Tuning a minibinder to the surface of ribonuclease VapC

The binder covered a surface of the Planctomycetota ribonuclease VapC made up of exposed loops, two helices and a little of the neighbouring strands. This surface offered a mixture of charged side chains, hydrophobic patches and free backbone groups. The starting design was an 88-residue minibinder with three helices.

Target sequence: MLVYLDSVICIYAVEGAPSFQARARARLAKAVAAKGIPVISDLTWLECRFKPIRLRDAVGLAEMEAFLNSSDVLRAPITTTVFERACQIRARHNFRLADALHLAAAIEPGCDLFLTNDHRLGKFPDIAVEVLG

Starting design: MRYTAAELGLDPADPQAVRNARVRLRARGVEATPDDLRAVFRGYRRLLRLRRRRPDLDDPGYREHIAQVRALQREIFEEVAAEHRRRR

A model of the two together, with the target as the first chain:
């Protein structure tokens, strides 16, 4: 089972307020206990690191990079096929560009589940979406 | 549209594709040997043939195609892990 993590889920797990962090970590632990593989993308790498870099938060950046670089986390590439799929998703739905890219990055490698905190994505029909929260 | 192994993240020359294969095998309790990785990328040839026919989101066969991709990926890694255990 491949579980794609929206960037906000990674942010919560690493640096979220205690209640959000606890929920994100518990859900990830449950997925891993069921032999699920957490999946991120190159977009996740960008989005999770931008603010620590801008704020010069070296400790926060190191903690985020340790999570994203874990040998247990699969990194889906953002390829031409992902961009083409994201275009189709955005044309059919009123999603933000980044959300369409994340959904495409989950679909193209065959992820079983998309984990997010954004209820607007819960109605997307082409991959199972779980809204944490 | 015709896709290459590189465009699908299935190219053995791509360090990220190799890393992802190791992640998938480790989830199955296998620390990949070079033989395991070669077997994965041989199996990826089957996956590449399937993914050359990529239906649009509007295509009525779209969801079935995605399910076939998931099933074949699982089959490839289960086969490699089983063979690894038989040799170890």
């Amino acid at each position: 089972m491949l579980v794609y993590l929206d960037s906000v889920i990674c942010i919560y797990a690493v640096e979220g307020a205690p209640s959000f962090q606890a929920r994100a970590r518990a859900r990830l632990a449950k997925a891993v206990a069921a032999k699920g593989i957490p999946v991120i993308s190159d977009l996740t790498w960008l989005e999770c690191r931008f603010k620590p870099i801008r704020l010069r938060d070296a400790v926060g950046l190191a903690e985020m990079e340790a999570f994203l670089n874990s040998s247990d986390v699969l990194r889906a590439p953002i390829t031409t096929t992902v961009f083409e799929r994201a275009c189709q998703i955005r044309a059919r739905h009123n999603f933000r560009l980044a959300d369409a890219l994340h959904l495409a990055a989950a679909i193209e490698p065959g992820c079983d589940l998309f984990l997010t905190n954004d209820h607007r994505l819960g109605k997307f029909p082409d991959i199972a979406v779980e809204v944490l929260g | 549209m015709r896709y290459t192994a590189a465009e699908l993240g299935l190219d053995p020359a791509d360090p990220q594709a190799v890393r992802n294969a190791r992640v998938r095998l480790r989830a199955r309790g296998v620390e990949a040997t070079p033989d395991d990785l070669r077997a994965v990328f041989r199996g990826y040839r089957r996956l590449l043939r399937l993914r050359r026919r990529r239906p649009d989101l509007d295509d009525p066969g779209y969801r079935e195609h995605i399910a076939q991709v998931r099933a074949l990926q699982r089959e490839i890694f289960e086969e490699v892990a089983a063979e690894h255990r038989r040799r170890r």

All structures and changes in binding described here were predicted by computation, and none was measured. Each round made substitutions in the parent, meaning the best design so far. Residues belong to the binder unless labelled as the target's.

Round 1. A27Y, R63F and Q73W together made predicted affinity fall sharply. In the parent, A27 on helix 1 rested against target I37, while on helix 3, R63 formed a salt bridge with target D126 and Q73 hydrogen-bonded to the backbone of target P109. The variant could not be placed reliably, perhaps because three aromatic rings crowded these sites or displaced polar contacts. The starting design remained the parent.

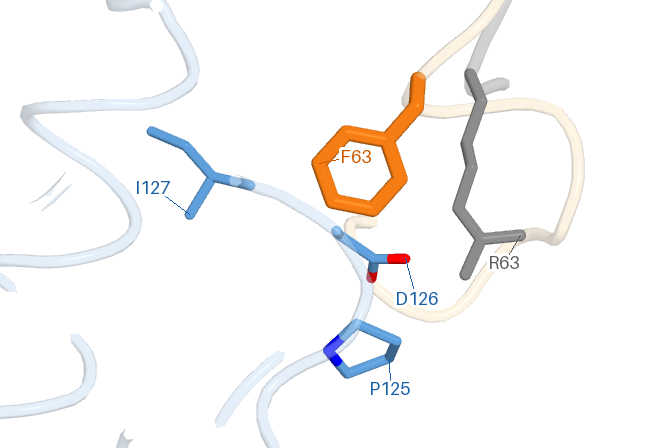
R63F overlaid on the parent's pose near target P125, D126 and I127, with the old side chain gray, the new one orange and target residues blue. Throughout, dashed lines are the polar contacts of just the one model drawn; the text follows the consensus of the predictions, so the two can differ.

Round 2. The predicted effect of R51Q with R70V was strongly negative. R51 on helix 2 had paired with target E108, and R70 on helix 3 with target D112, each also bonding to the target backbone. Neither replacement had the charge or reach of arginine, which may explain why no dependable pose emerged. Both were dropped.

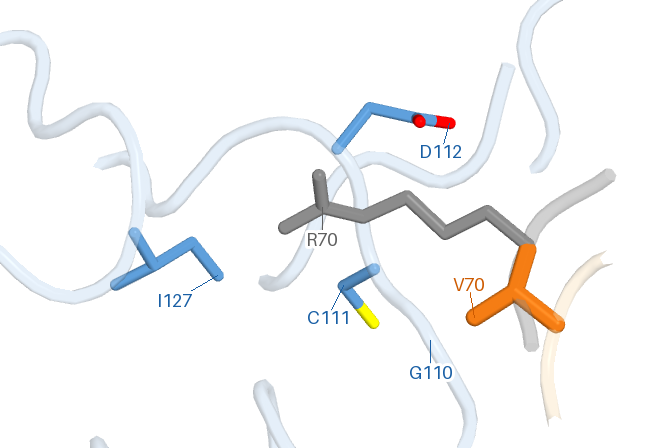
R70V beside target G110, C111 and D112.

Round 3. A variant carrying R51F, Y62H and Q73L underperformed badly in silico and was discarded. Phenylalanine and leucine side chains could not reproduce the polar bonds of R51 and Q73, and histidine offered less surface than Y62, which had lain against target R85 and D126. With the binding mode uncertain, no single substitution could be blamed.

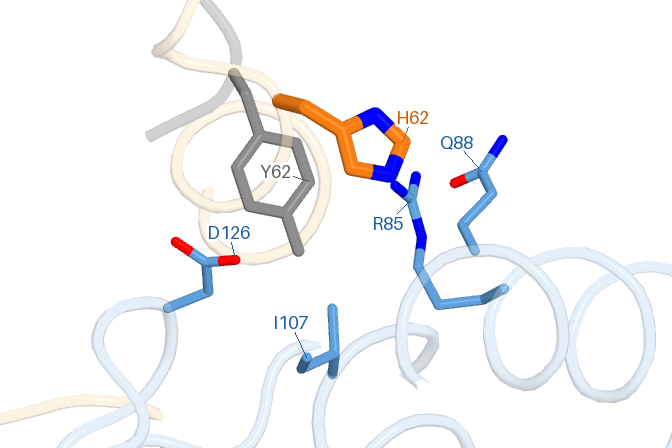
Y62H overlaid on the parent's pose near target R85, I107 and D126.

Round 4. With Y3R, V23I and R54H, predicted affinity rose. Near the N terminus, R3 turned a hydrogen bond to target E84 into a salt bridge. On helix 1, I23 met target S71, where valine had covered target D72 to L74. The loop residue R54 had paired with target E84 and E108 but sat close to the like charge of target R85. H54 instead hydrogen-bonded to target R85 and E108, plausibly easing that repulsion. Although R70 lost its salt bridge, the trio won as a group and entered the parent.

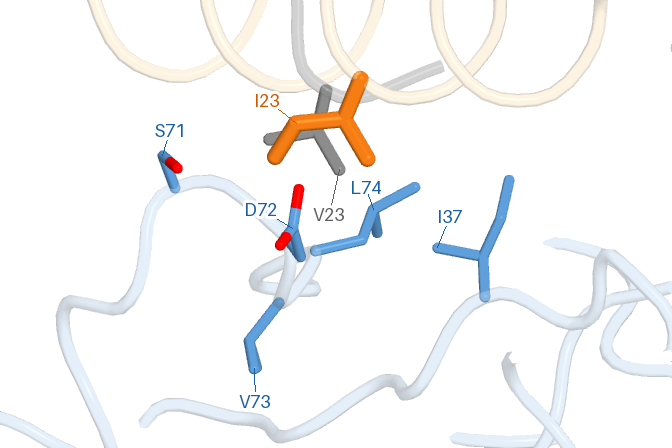
V23I among target S71, D72, V73 and L74.

Round 5. L8P, A27N and R63Y had a large negative predicted effect, and the parent stood. No trustworthy complex was obtained. Proline may have distorted the N-terminal loop near target T81, asparagine put a polar group against hydrophobic target I37, and tyrosine lacked the charge to pair with target D126.

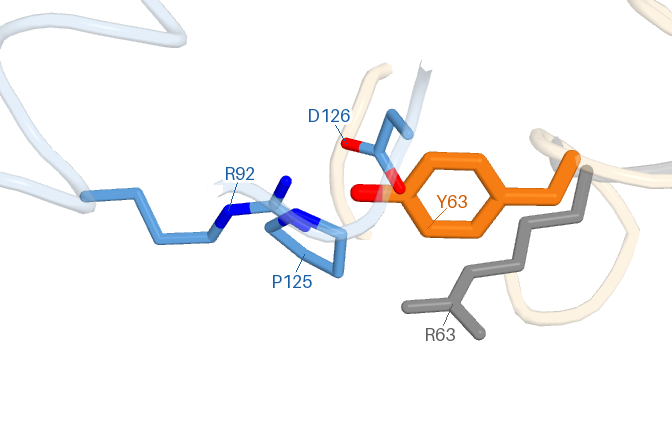
R63Y overlaid on the parent's pose near target R92, P125 and D126.

Round 6. Q73N alone outperformed the parent in silico and was kept. Shorter by one methylene, asparagine made the same hydrogen bond to the backbone of target P109, while H54 lost its packing against target R85. The contacts did not explain the gain, though a less flexible side chain may cost less to hold in place.

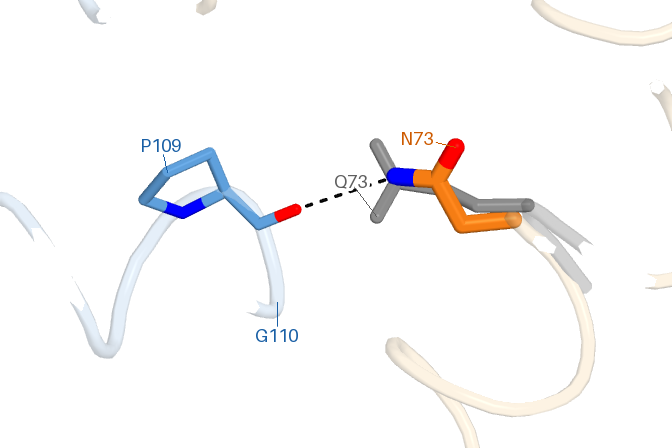
Q73N beside target P109 and G110.

Round 7. Predicted affinity fell steeply with R26L, D56S and N73I, so none was retained. R26 on helix 1 had bonded to the backbone of target S71 and paired with target D72, whereas leucine found no lasting partner. The loop residue D56 had hydrogen-bonded to target Q88, which serine only grazed, and I73 lost the bond to target P109. A few new contacts elsewhere apparently could not replace these polar anchors.

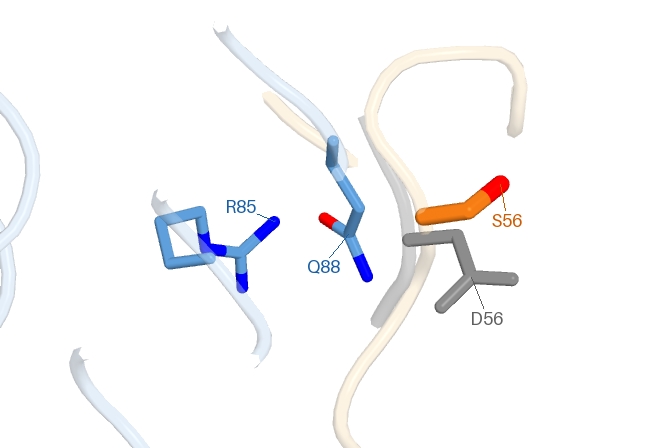
D56S beside target R85 and Q88.

Round 8. The pair N20F and P55A underperformed by a wide margin in silico and was rejected. N20 on helix 1 had lain against target L74 and bonded to the backbone of target R75, a bond that a phenyl ring cannot make. P55 had bonded to target R85 through its backbone, and alanine may have loosened that loop. The variant's position on the target was left unresolved.

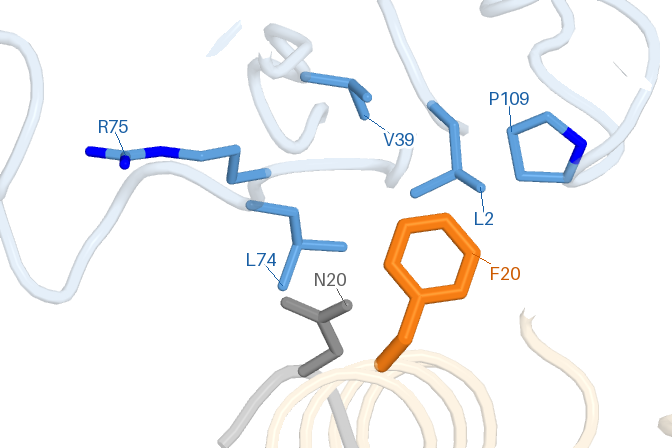
N20F near target L2, L74, R75 and P109.

Round 9. For Y62I and I66L, both on helix 3, the predicted effect was positive. I62 only brushed target R85 and D126, where tyrosine had packed, but L66 added hydrophobic target I107 to its predecessor's contact with target D126. L57 gained a backbone hydrogen bond to target R92, while R63 lost its salt bridge and R70 two bonds to the target backbone. Better seating of the helix and adjoining loop may have outweighed these losses. Both substitutions were carried forward.

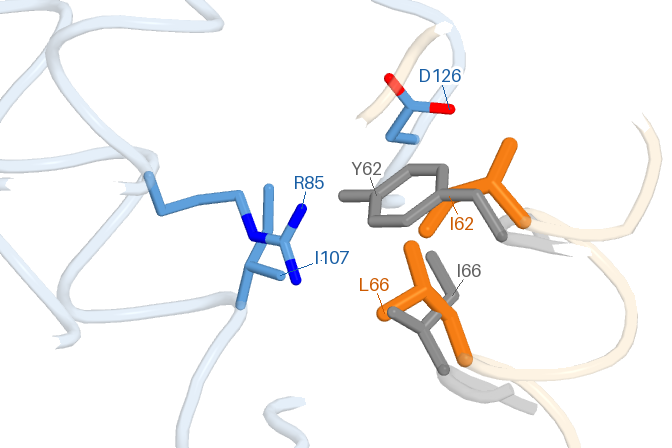
Y62I and I66L beside target R85, I107 and D126.

Round 10. Combining L8F with N73Q caused a large fall in predicted affinity and left the parent in place. The first enlarged a side chain resting on target T81, and the second reversed the gain of round 6. The model gave no reliable arrangement from which to separate their effects.

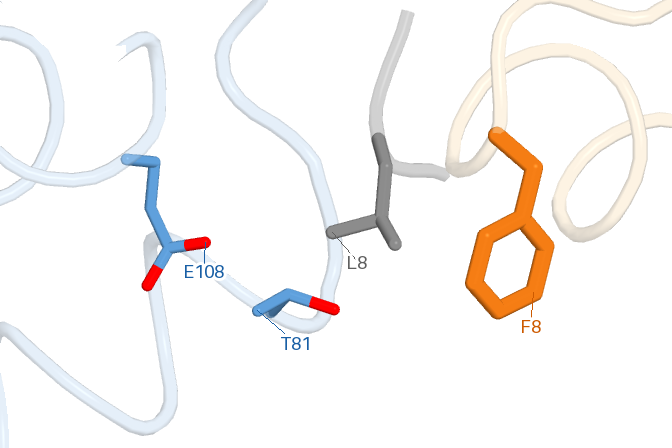
L8F near target T81 and E108.

Round 11. G9W, R51H and R63N underperformed in silico and were not adopted. In the N-terminal loop, W9 spread over target L74, A76, P77 and P109, which glycine had scarcely reached, but E7 and L8 lost their holds on target T79 and T81. H51 gave up the salt bridge to target E108, and N63 the bond to the backbone of target P125. The added hydrophobic contact seemed insufficient to pay for these losses.

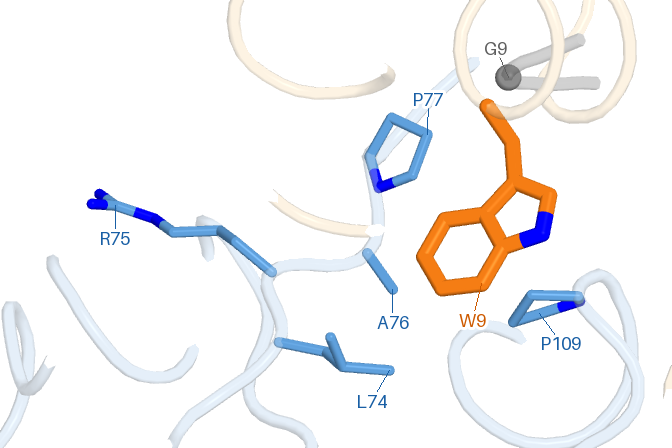
G9W beside target L74, A76, P77 and P109.

Round 12. Predicted affinity fell far below the parent's with L8F and D35E, and both were set aside. L8 had contacted target T81, while D35 on helix 2 had no regular partner on the target. The variant lacked a credible pose, and the shared L8F suggested a link to round 10 without proving one.

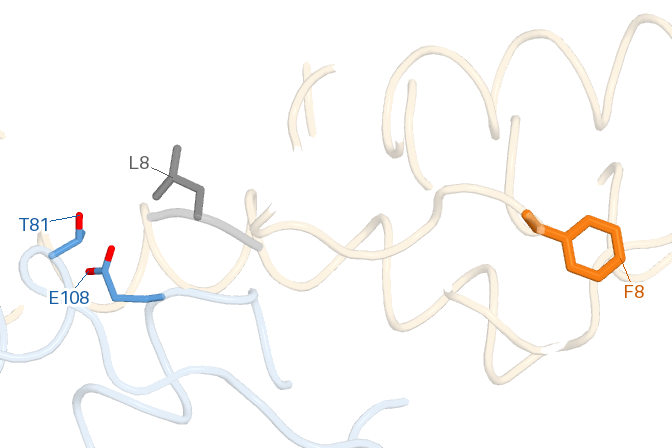
L8F overlaid on the parent's pose near target T81 and E108.

Round 13. R24E, I62V and L66F gave a strongly negative predicted effect, so the parent was unchanged. The long side chain of R24 on helix 1 had lain across target L2, I37 and L74, which a shorter acid would probably cover poorly. F66 may have been too bulky beside target I107, and V62 trimmed a marginal contact. These remained guesses, since the complex could not be modelled with confidence.

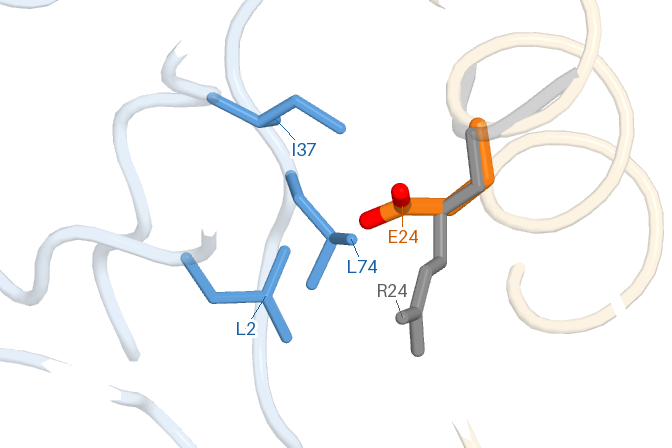
R24E overlaid on the parent's pose near target L2, I37 and L74.

Round 14. With L48F, I62Y and N73Q, predicted affinity fell, and the variant was dropped. F48 on helix 2, like leucine, made no sustained target contact, and Q73 kept the bond to target P109. Y62 again packed against target R85 and D126, but H54 and L57 lost their packing on target R85, and L57 its bond to target R92. The tyrosine may have competed with that loop for space.

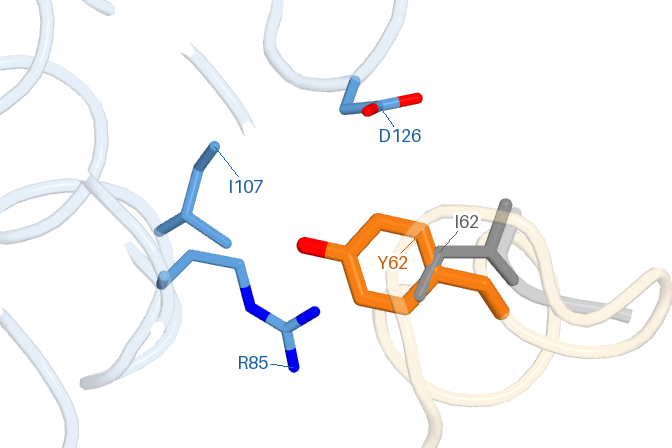
I62Y beside target R85, I107 and D126.

Round 15. The loop substitutions H54K, D56Y and D58H underperformed severely in silico and were discarded. No convincing pose remained. Lysine brought positive charge back beside target R85, tyrosine replaced the small partner of target Q88, and histidine removed the acid that paired with target R92. Any of these could have unsettled the loop.

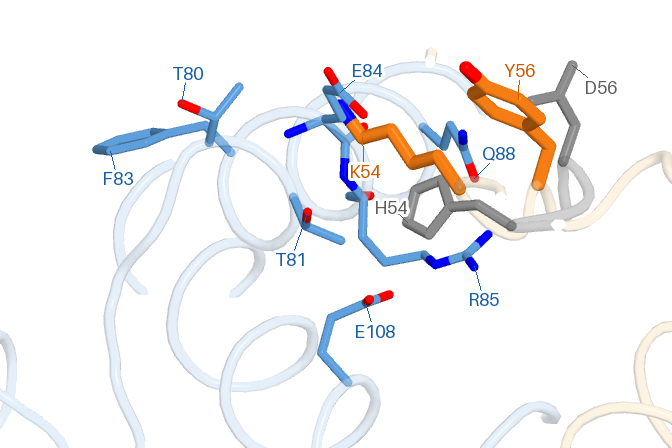
H54K and D56Y overlaid on the parent's pose near target E84, R85, Q88 and E108.

Round 16. On its own, L8F had a large negative predicted effect and was not kept. Exchanging leucine for a rigid ring beside target T81 was thus enough to leave the pose uncertain in this parent. It could have accounted for rounds 10 and 12 as well, although the contacts did not reveal why.

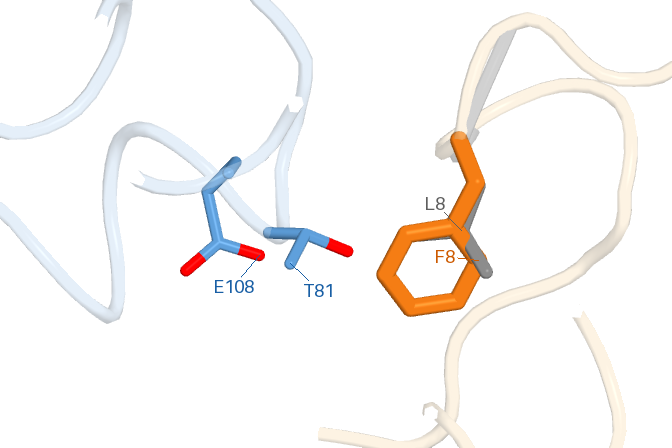
L8F overlaid on the parent's pose beside target T81 and E108.

Round 17. Q16H alone made predicted affinity fall heavily, and the parent stayed. Glutamine on helix 1 had rested against target R75. A stiffer imidazole may have fitted less well there, but without a reliable complex the cause was unclear.

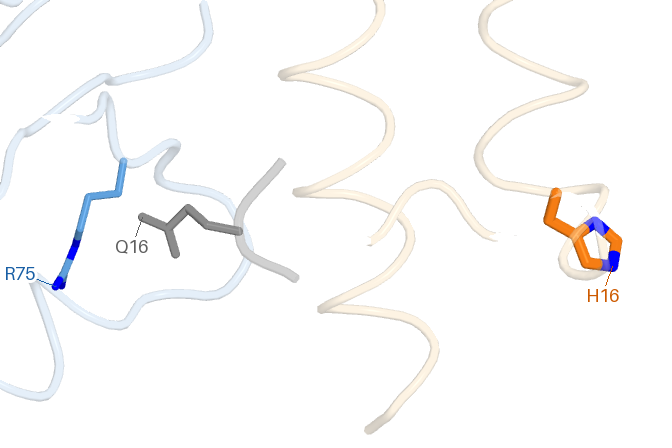
Q16H overlaid on the parent's pose beside target R75.

Round 18. L8F, D35E and L48F together outperformed the parent in silico and were adopted. F8 packed against target T81 as leucine had, and neither E35 nor F48 made steady contact with the target. H54 gained packing on target E108, while L66 lost target D126. Only L48F distinguished this variant from that of round 12, so it made the difference in this background, despite belonging to a losing combination in round 14. The interface did not explain this, and an effect on the binder's own packing was one possibility.

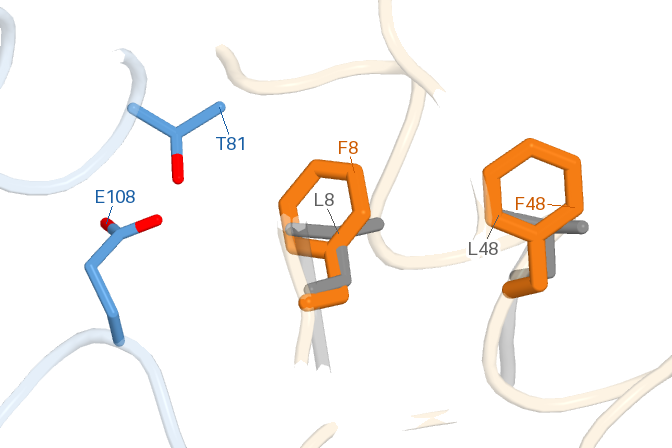
L8F and L48F, with target T81 and E108.

The round 18 design was the best overall, with a confidently modelled interface and predicted affinity far above that of the start. It carried Y3R, L8F, V23I, D35E, L48F, R54H, Y62I, I66L and Q73N.

Final design: MRRTAAEFGLDPADPQAVRNARIRLRARGVEATPEDLRAVFRGYRRLFRLRRRHPDLDDPGIREHLAQVRALNREIFEEVAAEHRRRR

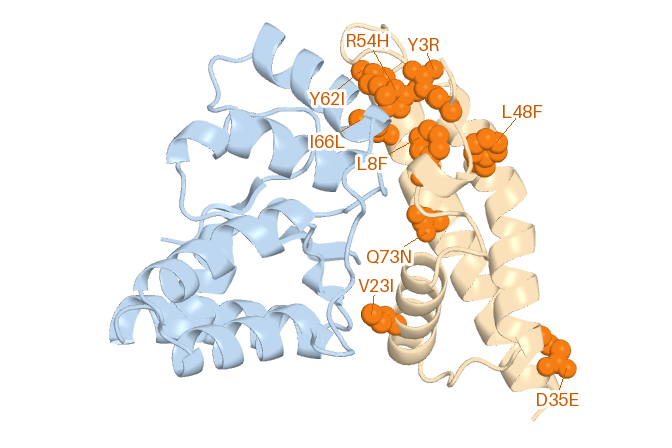
The final complex, with the target pale blue, the binder pale orange and side chains that differ from the start as orange spheres.

The predictions favored polar anchors spread across this target. Arginines at binder positions 3, 26 and 74 paired with target E84, D72 and D112, and aspartates at 56 and 58 met target Q88 and R92. R19, N20, R51 and N73 bonded to exposed target backbone, with asparagine preferred to glutamine at 73. Beside target R85, the favored loop carried histidine at 54 rather than a fully charged residue.

Between these anchors, the predictions favored mainly aliphatic packing: I23 against target S71 and D72, the stem of R24 and the small A27 at the patch around target I37, L57 along target R85 to R92, and L66 on target I107, accompanied by isoleucine rather than tyrosine at 62. They disfavored stripping away polar anchors, replacing Q16 with histidine and, in most cases, adding aromatic bulk at the interface. Phenylalanine at 8 was favored only in company with E35 and F48. Because most substitutions were tested in groups, these preferences applied more securely to combinations than to single residues.